# Mutating a minibinder against a Thermus DUF2190 family protein

The target is a DUF2190 family protein from Thermus.

Target sequence: MFDTERWADEYLIPLPVKANAVIRQGALVMVSGGYAEEAGPGTGKIALGVAQEAVDNTGGTDGAKKVVVRRGVFRFENDPTDPVGPTELGKDVYATGPNTVGKTGTGRSKAGRALKVEPDYVWVEVW

Starting minibinder: MRRLVDNVFENAESLDDALPTAPNILLFMKEDGFPTSGFIAALREYFEEHGLEAEFREIVRKAQ

This is the structural model for those sequences.
């Protein structure tokens, strides 16, 4: 086994957090209207990375807190009601929750590109 | 950083929907001491390719 090291941390960016948003560590993070929240249903949201730490902006205004997100390839749960399969390899997949993706884009925002599909999981390039 | 810029502007529903995100990223990068030159260069490159130089200058101005 090789312990291959990552190049650098230029894949980290800070984002202002929406008013009242709570973001869990490891959640896919999306921006709409200039502010970040956990990934979930809705169109027009832009996936920018995975939260490196939890952030709680409850009671705060837009941008009162920040979240550092990491761009890269991450393992998300495969939505059992709209599963991503081998036919989606190399194609866009869509957020259905903060750690969950599905294949259908209707009413949803792009999480990233599917690079590998496993039982119950999808490896997604969020970039 | 160019792929980040492409993601922000090409996956938004419109340019107007995406425009607040870039100055917000820049502002928070500056406040937290992240290097900004790569992101600024990528924004300039994207906007010059699309003939949107005025919009690039506004993004930088808003992040000051």
């Amino acid at each position: 086994m090789f312990d291959t090291e990552r190049w650098a941390d230029e894949y980290l960016i800070p984002l202002p957090v929406k008013a009242n948003a709570v973001i869990r560590q490891g959640a896919l993070v999306m921006v709409s209207g200039g502010y970040a929240e956990e990934a979930g249903p809705g169109t027009g949201k832009i996936a920018l990375g995975v939260a490196q730490e939890a952030v709680d902006n409850t009671g705060g205004t837009d941008g009162a807190k920040k979240v550092v997100v990491r761009r890269g390839v991450f393992r998300f749960e495969n939505d059992p009601t709209d599963p991503v399969g081998p036919t989606e390899l190399g194609k866009d997949v869509y957020a259905t929750g903060p750690n969950t993706v599905g294949k259908t884009g209707t009413g949803r925002s792009k999480a990233g590109r599917a690079l590998k599909v496993e039982p119950d999981y999808v490896w997604v390039e969020v970039w | 950083m160019r792929r980040l810029v492409d993601n922000v502007f090409e996956n938004a529903e419109s340019l107007d929907d995406a425009l607040p995100t870039a100055p917000n990223i820049l502002l928070f990068m500056k406040e937290d001491g992240f290097p900004t030159s790569g992101f600024i260069a990528a924004l300039r490159e994207y906007f010059e390719e699309h003939g949107l130089e005025a919009e690039f200058r506004e993004i930088v101005r808003k992040a000051q």

All structures and effects on binding here are a computer model's predictions, presumably reasonable but never measured.

## N24M

Q: The starting design, our first incumbent, has no reliable pose on the target, so the contacts of its Asn24, in helix 2, are unknown. What does N24M do to affinity?

A: Nothing meaningful; predicted affinity holds steady. Trading a polar amide for a hydrophobic side chain leaves the pose unresolved, and the incumbent stays.

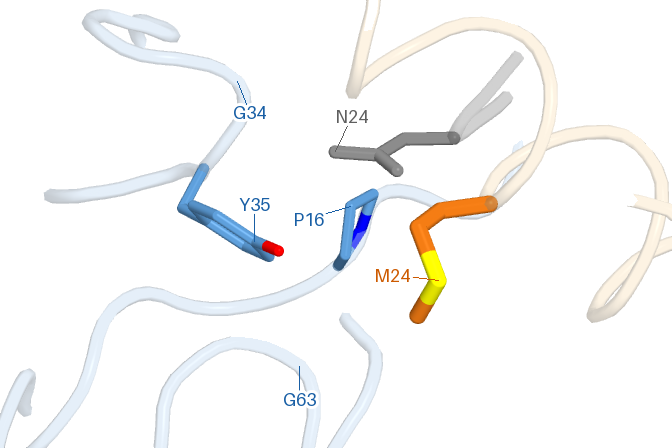
N24M, with the old side chain in gray, the new one in orange, and target Pro16, Gly34, Tyr35 and Gly63 in blue. Throughout, dashed lines are the polar contacts of just the one model drawn; the text goes by what most predictions agree on, which may be fewer bonds.

## I25N+D32H

Q: Binder Ile25 and Asp32 also sit in helix 2, with no assignable partners. What is the impact of I25N+D32H on binding strength?

A: Predicted binding strength decreases, so the pair is dropped. A hydrophobic side chain and a negative charge go together, and without a dependable pose neither can be blamed.

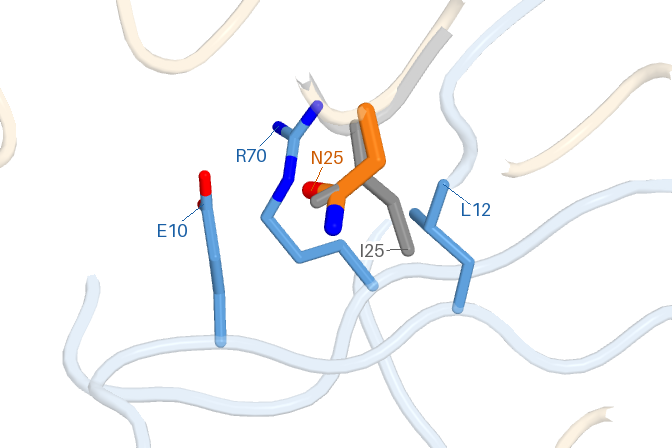
I25N, with the old binder laid onto the new pose near target Glu10, Leu12 and Arg70.

## F34S

Q: Binder Phe34 lies in a loop, its contacts likewise unknown. How does F34S look for binding?

A: Poor; modelled binding deteriorates, and phenylalanine stays. The aromatic ring may support the fold or the interface, but the mutant's placement is too uncertain to say which.

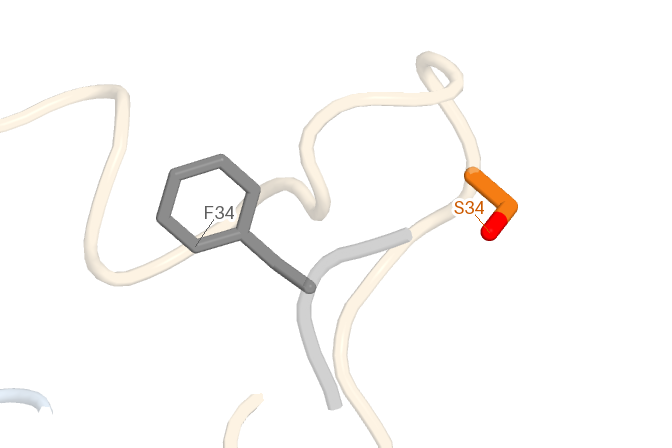
F34S, with the old binder laid onto the new pose and no target residue close enough to draw.

## E13A+F28Y

Q: Neither Glu13, in a binder loop, nor Phe28, in helix 2, can be placed against the target. Does E13A+F28Y improve on the incumbent?

A: No, predicted binding is on a par. Removing a charge and adding a hydroxyl to the ring leaves the pose unsettled, and neither mutation is kept.

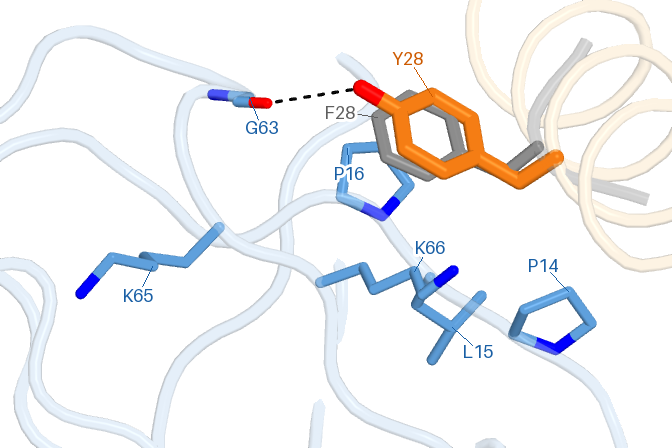
F28Y near target Pro14, Leu15, Pro16 and Lys66.

## P20K

Q: Binder Pro20 sits in helix 2, again without known contacts. What does P20K do to affinity?

A: It raises predicted affinity greatly, making this mutant the incumbent. The binder now has a well-defined pose, with Lys20 against target loop residue Gly33. Proline lacks a backbone amide hydrogen and strains helices, so its removal may matter as much as the lysine itself.

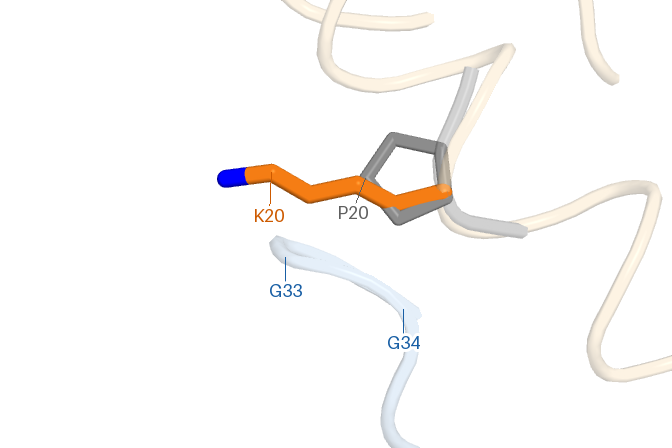
P20K beside target Gly33 and Gly34.

## F28S

Q: Binder Phe28 now rests on target Pro14, Pro16 and Lys66. How does F28S affect binding strength?

A: Computed binding strength increases, and the mutation is carried forward. Ser28 still touches Pro14 and Lys66. Binder Met29 gains contact with target Ile13, and binder Glu31 meets Lys66 in a salt bridge, although binder Asn11 loses its hydrogen bond to target Lys110. The smaller side chain probably lets helix 2 sit better against the target's strands.

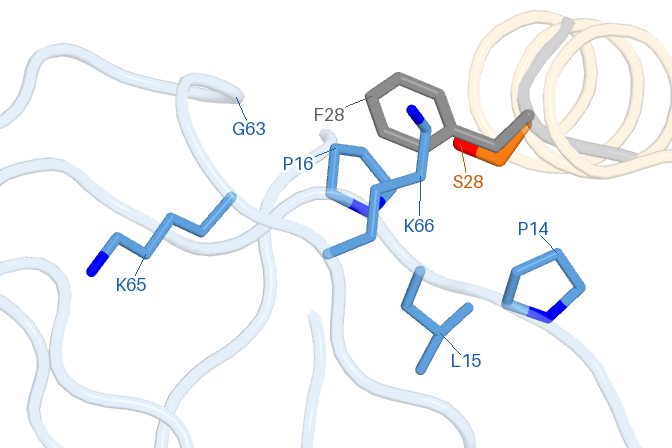
F28S facing target Pro14, Leu15, Pro16 and Lys66.

## A12S+E31I+F34Y

Q: Binder Ala12 touches target Ile46, binder Glu31 pairs with target Lys66, and binder Phe34 covers target Leu12, Pro14 and Val68. How does A12S+E31I+F34Y look for binding?

A: Poor; predicted binding deteriorates, and the incumbent stands. Ser12 and Ile31 only graze their partners, the salt bridge is gone, and Tyr34 misses Val68. Binder Asn7, Glu13 and Ser28 also lose packing against target Trp127, Gly44 and Lys66, respectively. Hydroxyls may suit these hydrophobic patches badly, though the three effects cannot be separated.

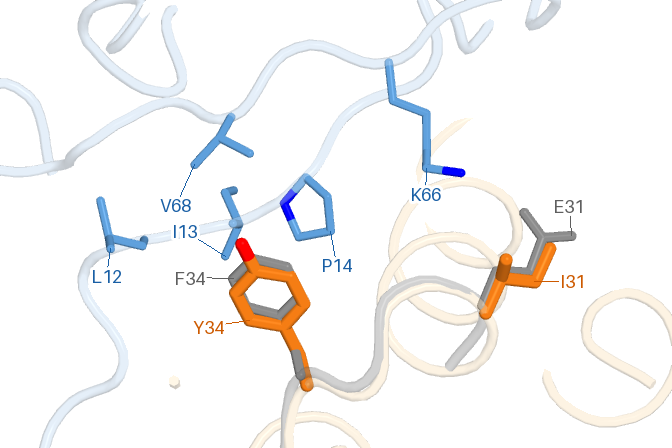
F34Y and E31I with target Leu12, Pro14, Lys66 and Val68.

## I25V+S28M+E31Q

Q: Binder Ile25 leans on target Leu15, while binder Ser28 touches target Pro14 and Lys66, the salt-bridge partner of binder Glu31. Does I25V+S28M+E31Q bind better than the incumbent?

A: No, modelled binding declines sharply, and the mutant is dropped. Val25 only brushes Pro14 and Leu15, Gln31 has no lasting contact, and Met28 spreads over target Pro14, Leu15, Pro16 and Lys66. Renewed bulk at position 28 may hold the helix away, but the other mutations could contribute too.

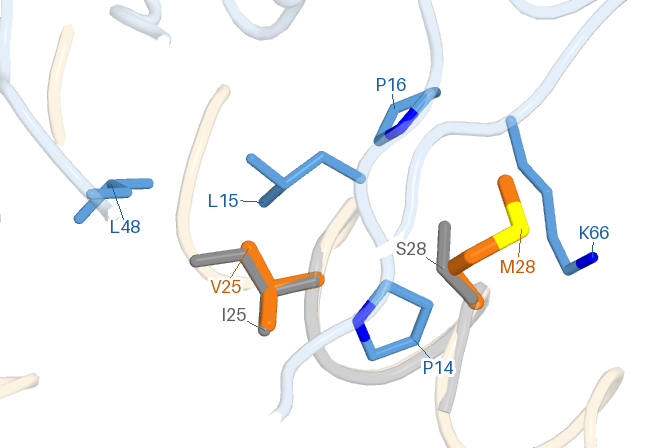
S28M and I25V with target Pro14, Leu15, Pro16 and Lys66.

## M1Y+I25W

Q: The binder's terminal Met1 touches target Glu10, and its Ile25 meets target Leu15. What does M1Y+I25W do to affinity?

A: It lowers predicted affinity greatly, so neither mutation stays. The binder can no longer be placed reliably. Tryptophan may be too large for the space beside Leu15, but no contacts remain to check that idea or to rule out the tyrosine.

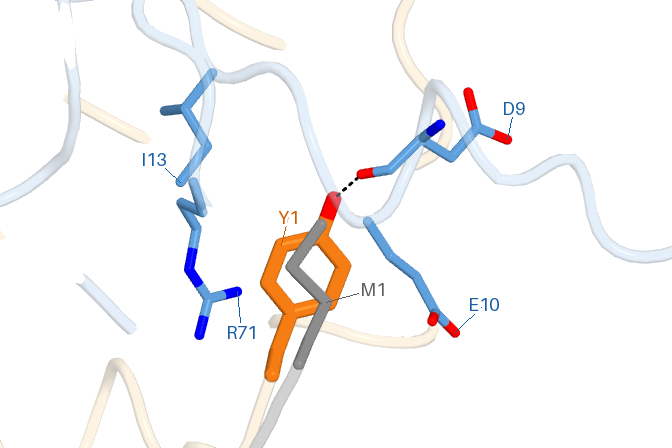
M1Y near target Asp9, Glu10, Ile13 and Arg71.

## V8W+M29R

Q: Binder Val8, in helix 1, skims target Ile46 and Leu48, while binder Met29 lies against target Ile13 and Pro14. What is the impact of V8W+M29R on binding strength?

A: Computed binding strength falls steeply, and the incumbent remains. The pose again becomes uncertain. Both sites are hydrophobic, so crowding from tryptophan, burial of arginine's charge, or both could be responsible.

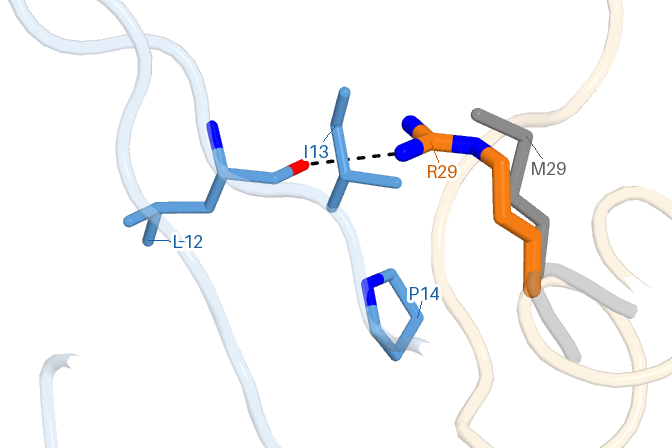
M29R beside target Leu12, Ile13 and Pro14.

## P23L+S28A

Q: In binder helix 2, Pro23 makes no consistent target contact, while Ser28 touches target Pro14 and Lys66. How does P23L+S28A look for binding?

A: Very promising: predicted binding improves greatly, giving a new incumbent. Leu23 stays off the target and Ala28 rests on Pro14. Binder Val8 settles onto target Ile46, and binder Lys20 gains contact with target Gly34 and a hydrogen bond to the neighbouring Gly33 backbone. Binder Glu31 loses packing against Lys66 but keeps the salt bridge. Both mutations favor helices, so a better-formed helix 2 is a plausible shared explanation.

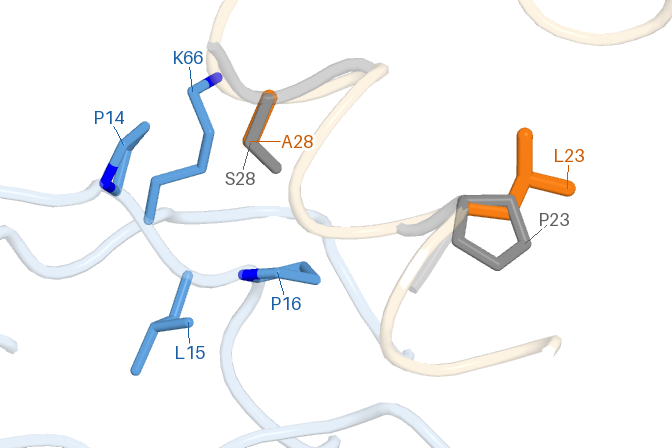
S28A and P23L with target Pro14, Leu15, Pro16 and Lys66.

## E13A+A41R+F47A

Q: Binder Glu13 touches target Gly44, while Ala41 and Phe47, in binder helix 3, have no regular target partners. Does E13A+A41R+F47A improve on the incumbent?

A: Yes, modelled binding improves, and all three are carried forward. Ala13 only grazes Gly44, and neither Arg41 nor Ala47 engages the target, so the contacts do not explain the gain.

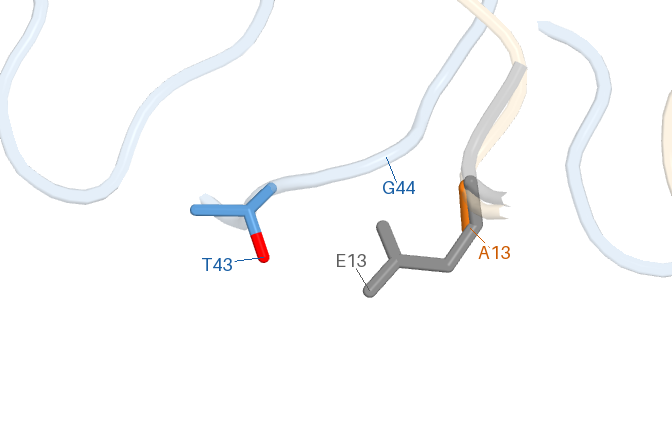
E13A near target Thr43 and Gly44.

## M1W

Q: Binder Met1 now lightly brushes target Glu10, Ile13 and Arg71. What does M1W do to affinity?

A: It lowers predicted affinity, and methionine stays. Trp1 presses against Glu10 and Ile13, but binder Met29 loses its own contact with Ile13. The large ring may gain its place at the expense of more useful packing.

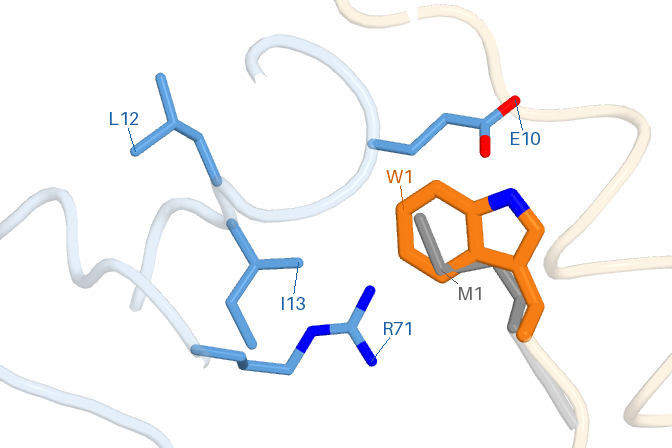
M1W among target Glu10, Leu12, Ile13 and Arg71.

## D32E

Q: Binder Asp32 lies against target Lys66 and forms a salt bridge with it. How does D32E affect binding strength?

A: Expected binding strength is essentially unaffected, so aspartate stays. The longer Glu32 touches target Pro14 and Lys66 without the salt bridge, and binder Ala28 also reaches Lys66. The added packing may offset the lost charge pair.

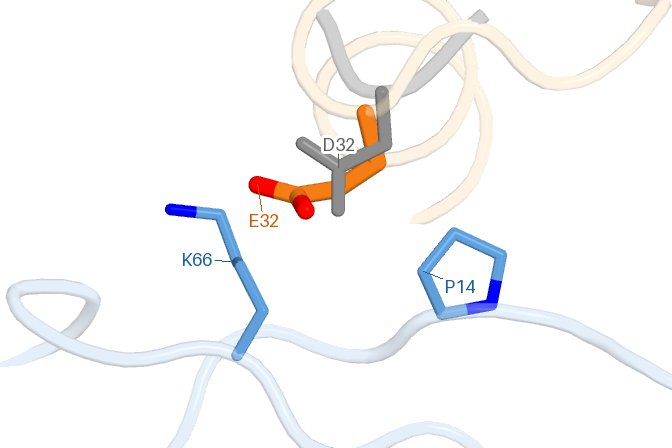
D32E beside target Pro14 and Lys66.

## A13Q

Q: Binder Ala13 makes only glancing contact with target Gly44. How does A13Q look for binding?

A: Unremarkable, with predicted binding unchanged and alanine retained. Gln13 makes fuller contact with Gly44, as glutamate did, which suggests that touching this target loop residue adds little.

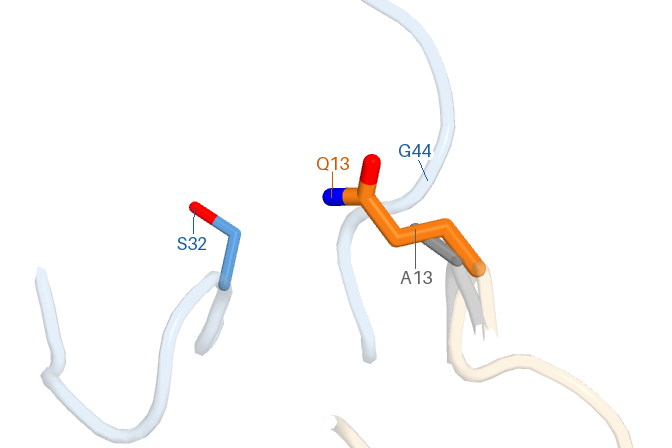
A13Q near target Ser32 and Gly44.

## A12G+A28K

Q: Binder Ala12 and Ala28 sit on target Ile46 and Pro14, respectively. Does A12G+A28K bind better than the incumbent?

A: No, computed binding declines, and both alanines stay. Gly12 merely skims target Gly44 and Ile46. Lys28 reaches target Pro14, Pro16 and Lys66, while binder Glu31 loses its salt bridge. A long, positive side chain beside Lys66 may disrupt that pairing, and losing the methyl group at position 12 may also hurt.

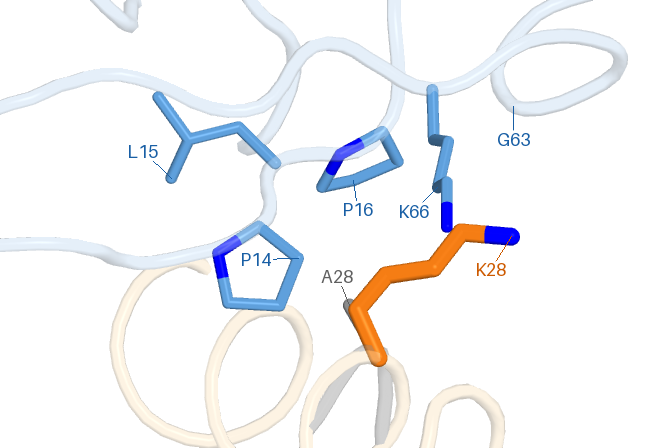
A28K facing target Pro14, Leu15, Pro16 and Lys66.

## N24F

Q: Binder Asn24 touches target Pro16 and hydrogen-bonds to the backbone of target Gly34. What does N24F do to affinity?

A: Nothing meaningful; predicted affinity holds steady, and the incumbent stays. Phe24 gives up the hydrogen bond but lies across target Pro16, Gly34 and Tyr35, apparently a roughly even trade.

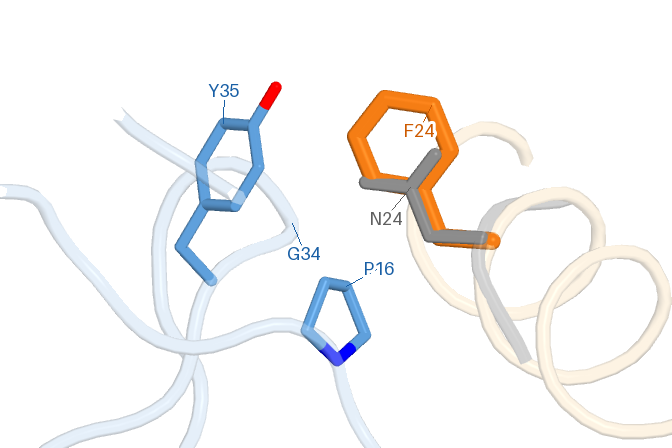
N24F against target Pro16, Gly34 and Tyr35.

## K20H+I25L+A28V

Q: Binder Lys20 touches target Gly33 and Gly34 and hydrogen-bonds to the Gly33 backbone, while binder Ile25 and Ala28 meet target Leu15 and Pro14, respectively. What is the impact of K20H+I25L+A28V on binding strength?

A: Modelled binding strength decreases, and the mutant is dropped. His20 keeps the hydrogen bond but loses packing against Gly33. Leu25 adds target Ile13, and Val28 adds target Pro16 and Lys66. Valine is bulkier than alanine and less comfortable in a helix, which could contribute, though its effect is not isolated.

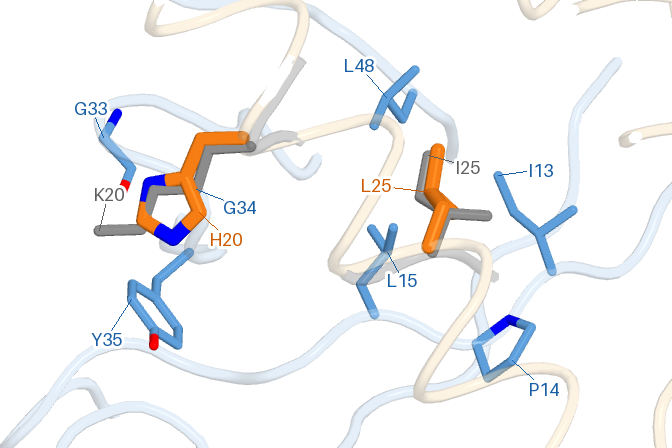
K20H and I25L with target Ile13, Leu15, Gly33 and Gly34.

## E31Q

Q: Binder Glu31 forms a salt bridge with target Lys66. How does E31Q alone look for binding?

A: Unremarkable; predicted binding is about the same, and glutamate stays. Gln31 hydrogen-bonds to Lys66, so a neutral partner seems sufficient here. That hints that I25V+S28M+E31Q suffers mainly from its other mutations, although it comes from a different incumbent.

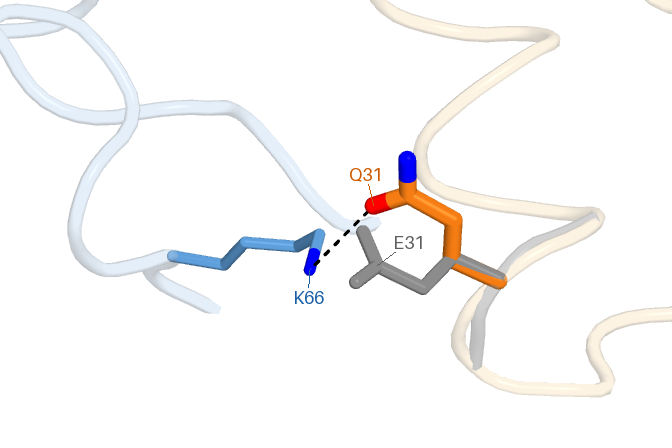
E31Q beside target Lys66.

## The best design: E13A+P20K+P23L+F28A+A41R+F47A

The last incumbent is predicted to bind far better than the start, with a confidently modelled interface.

Final sequence: MRRLVDNVFENAASLDDALKTALNILLAMKEDGFPTSGFIRALREYAEEHGLEAEFREIVRKAQ

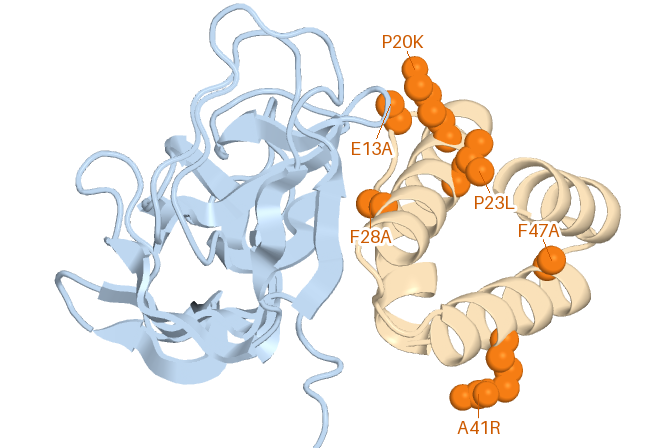
The whole final complex, with the target in pale blue, the binder in pale orange and side chains that differ from the start as orange spheres.

## What this target wants from a binder

The predictions favor a helix 2 without prolines at positions 20 and 23, laid along the target strand from Leu12 to Pro16. Binder Ile25, Met29 and the loop residue Phe34 cover that strand with hydrophobic side chains. Among them, position 28 does best when small: the best design has alanine, even though larger residues touch more of the target.

Polar contacts flank this patch. At one end, binder Asp17, Lys20 and Asn24 hydrogen-bond to the backbone of target Gly33 or Gly34, though phenylalanine serves about equally at position 24. At the other, binder Glu31 and Asp32 pair with target Lys66, and either E31Q or D32E is tolerated.

Helix 1 and the following loop widen the interface. Binder Val8 and Ala12 offer compact hydrophobic groups to target Ile46. Binder Arg3 pairs with target Glu125, binder Leu4 touches target Ile13 and Arg71, and binder Asn7 hydrogen-bonds to the backbones of target Ala47 and Trp127, although no mutant tests these three positions.

The predictions favor avoiding tryptophan at binder position 1 and serine at 34. More tentatively, since the evidence comes from combined mutations, they also argue against bulk at 28, oversized rings at 8 and 25, and polar or charged replacements at 12, 25 and 29.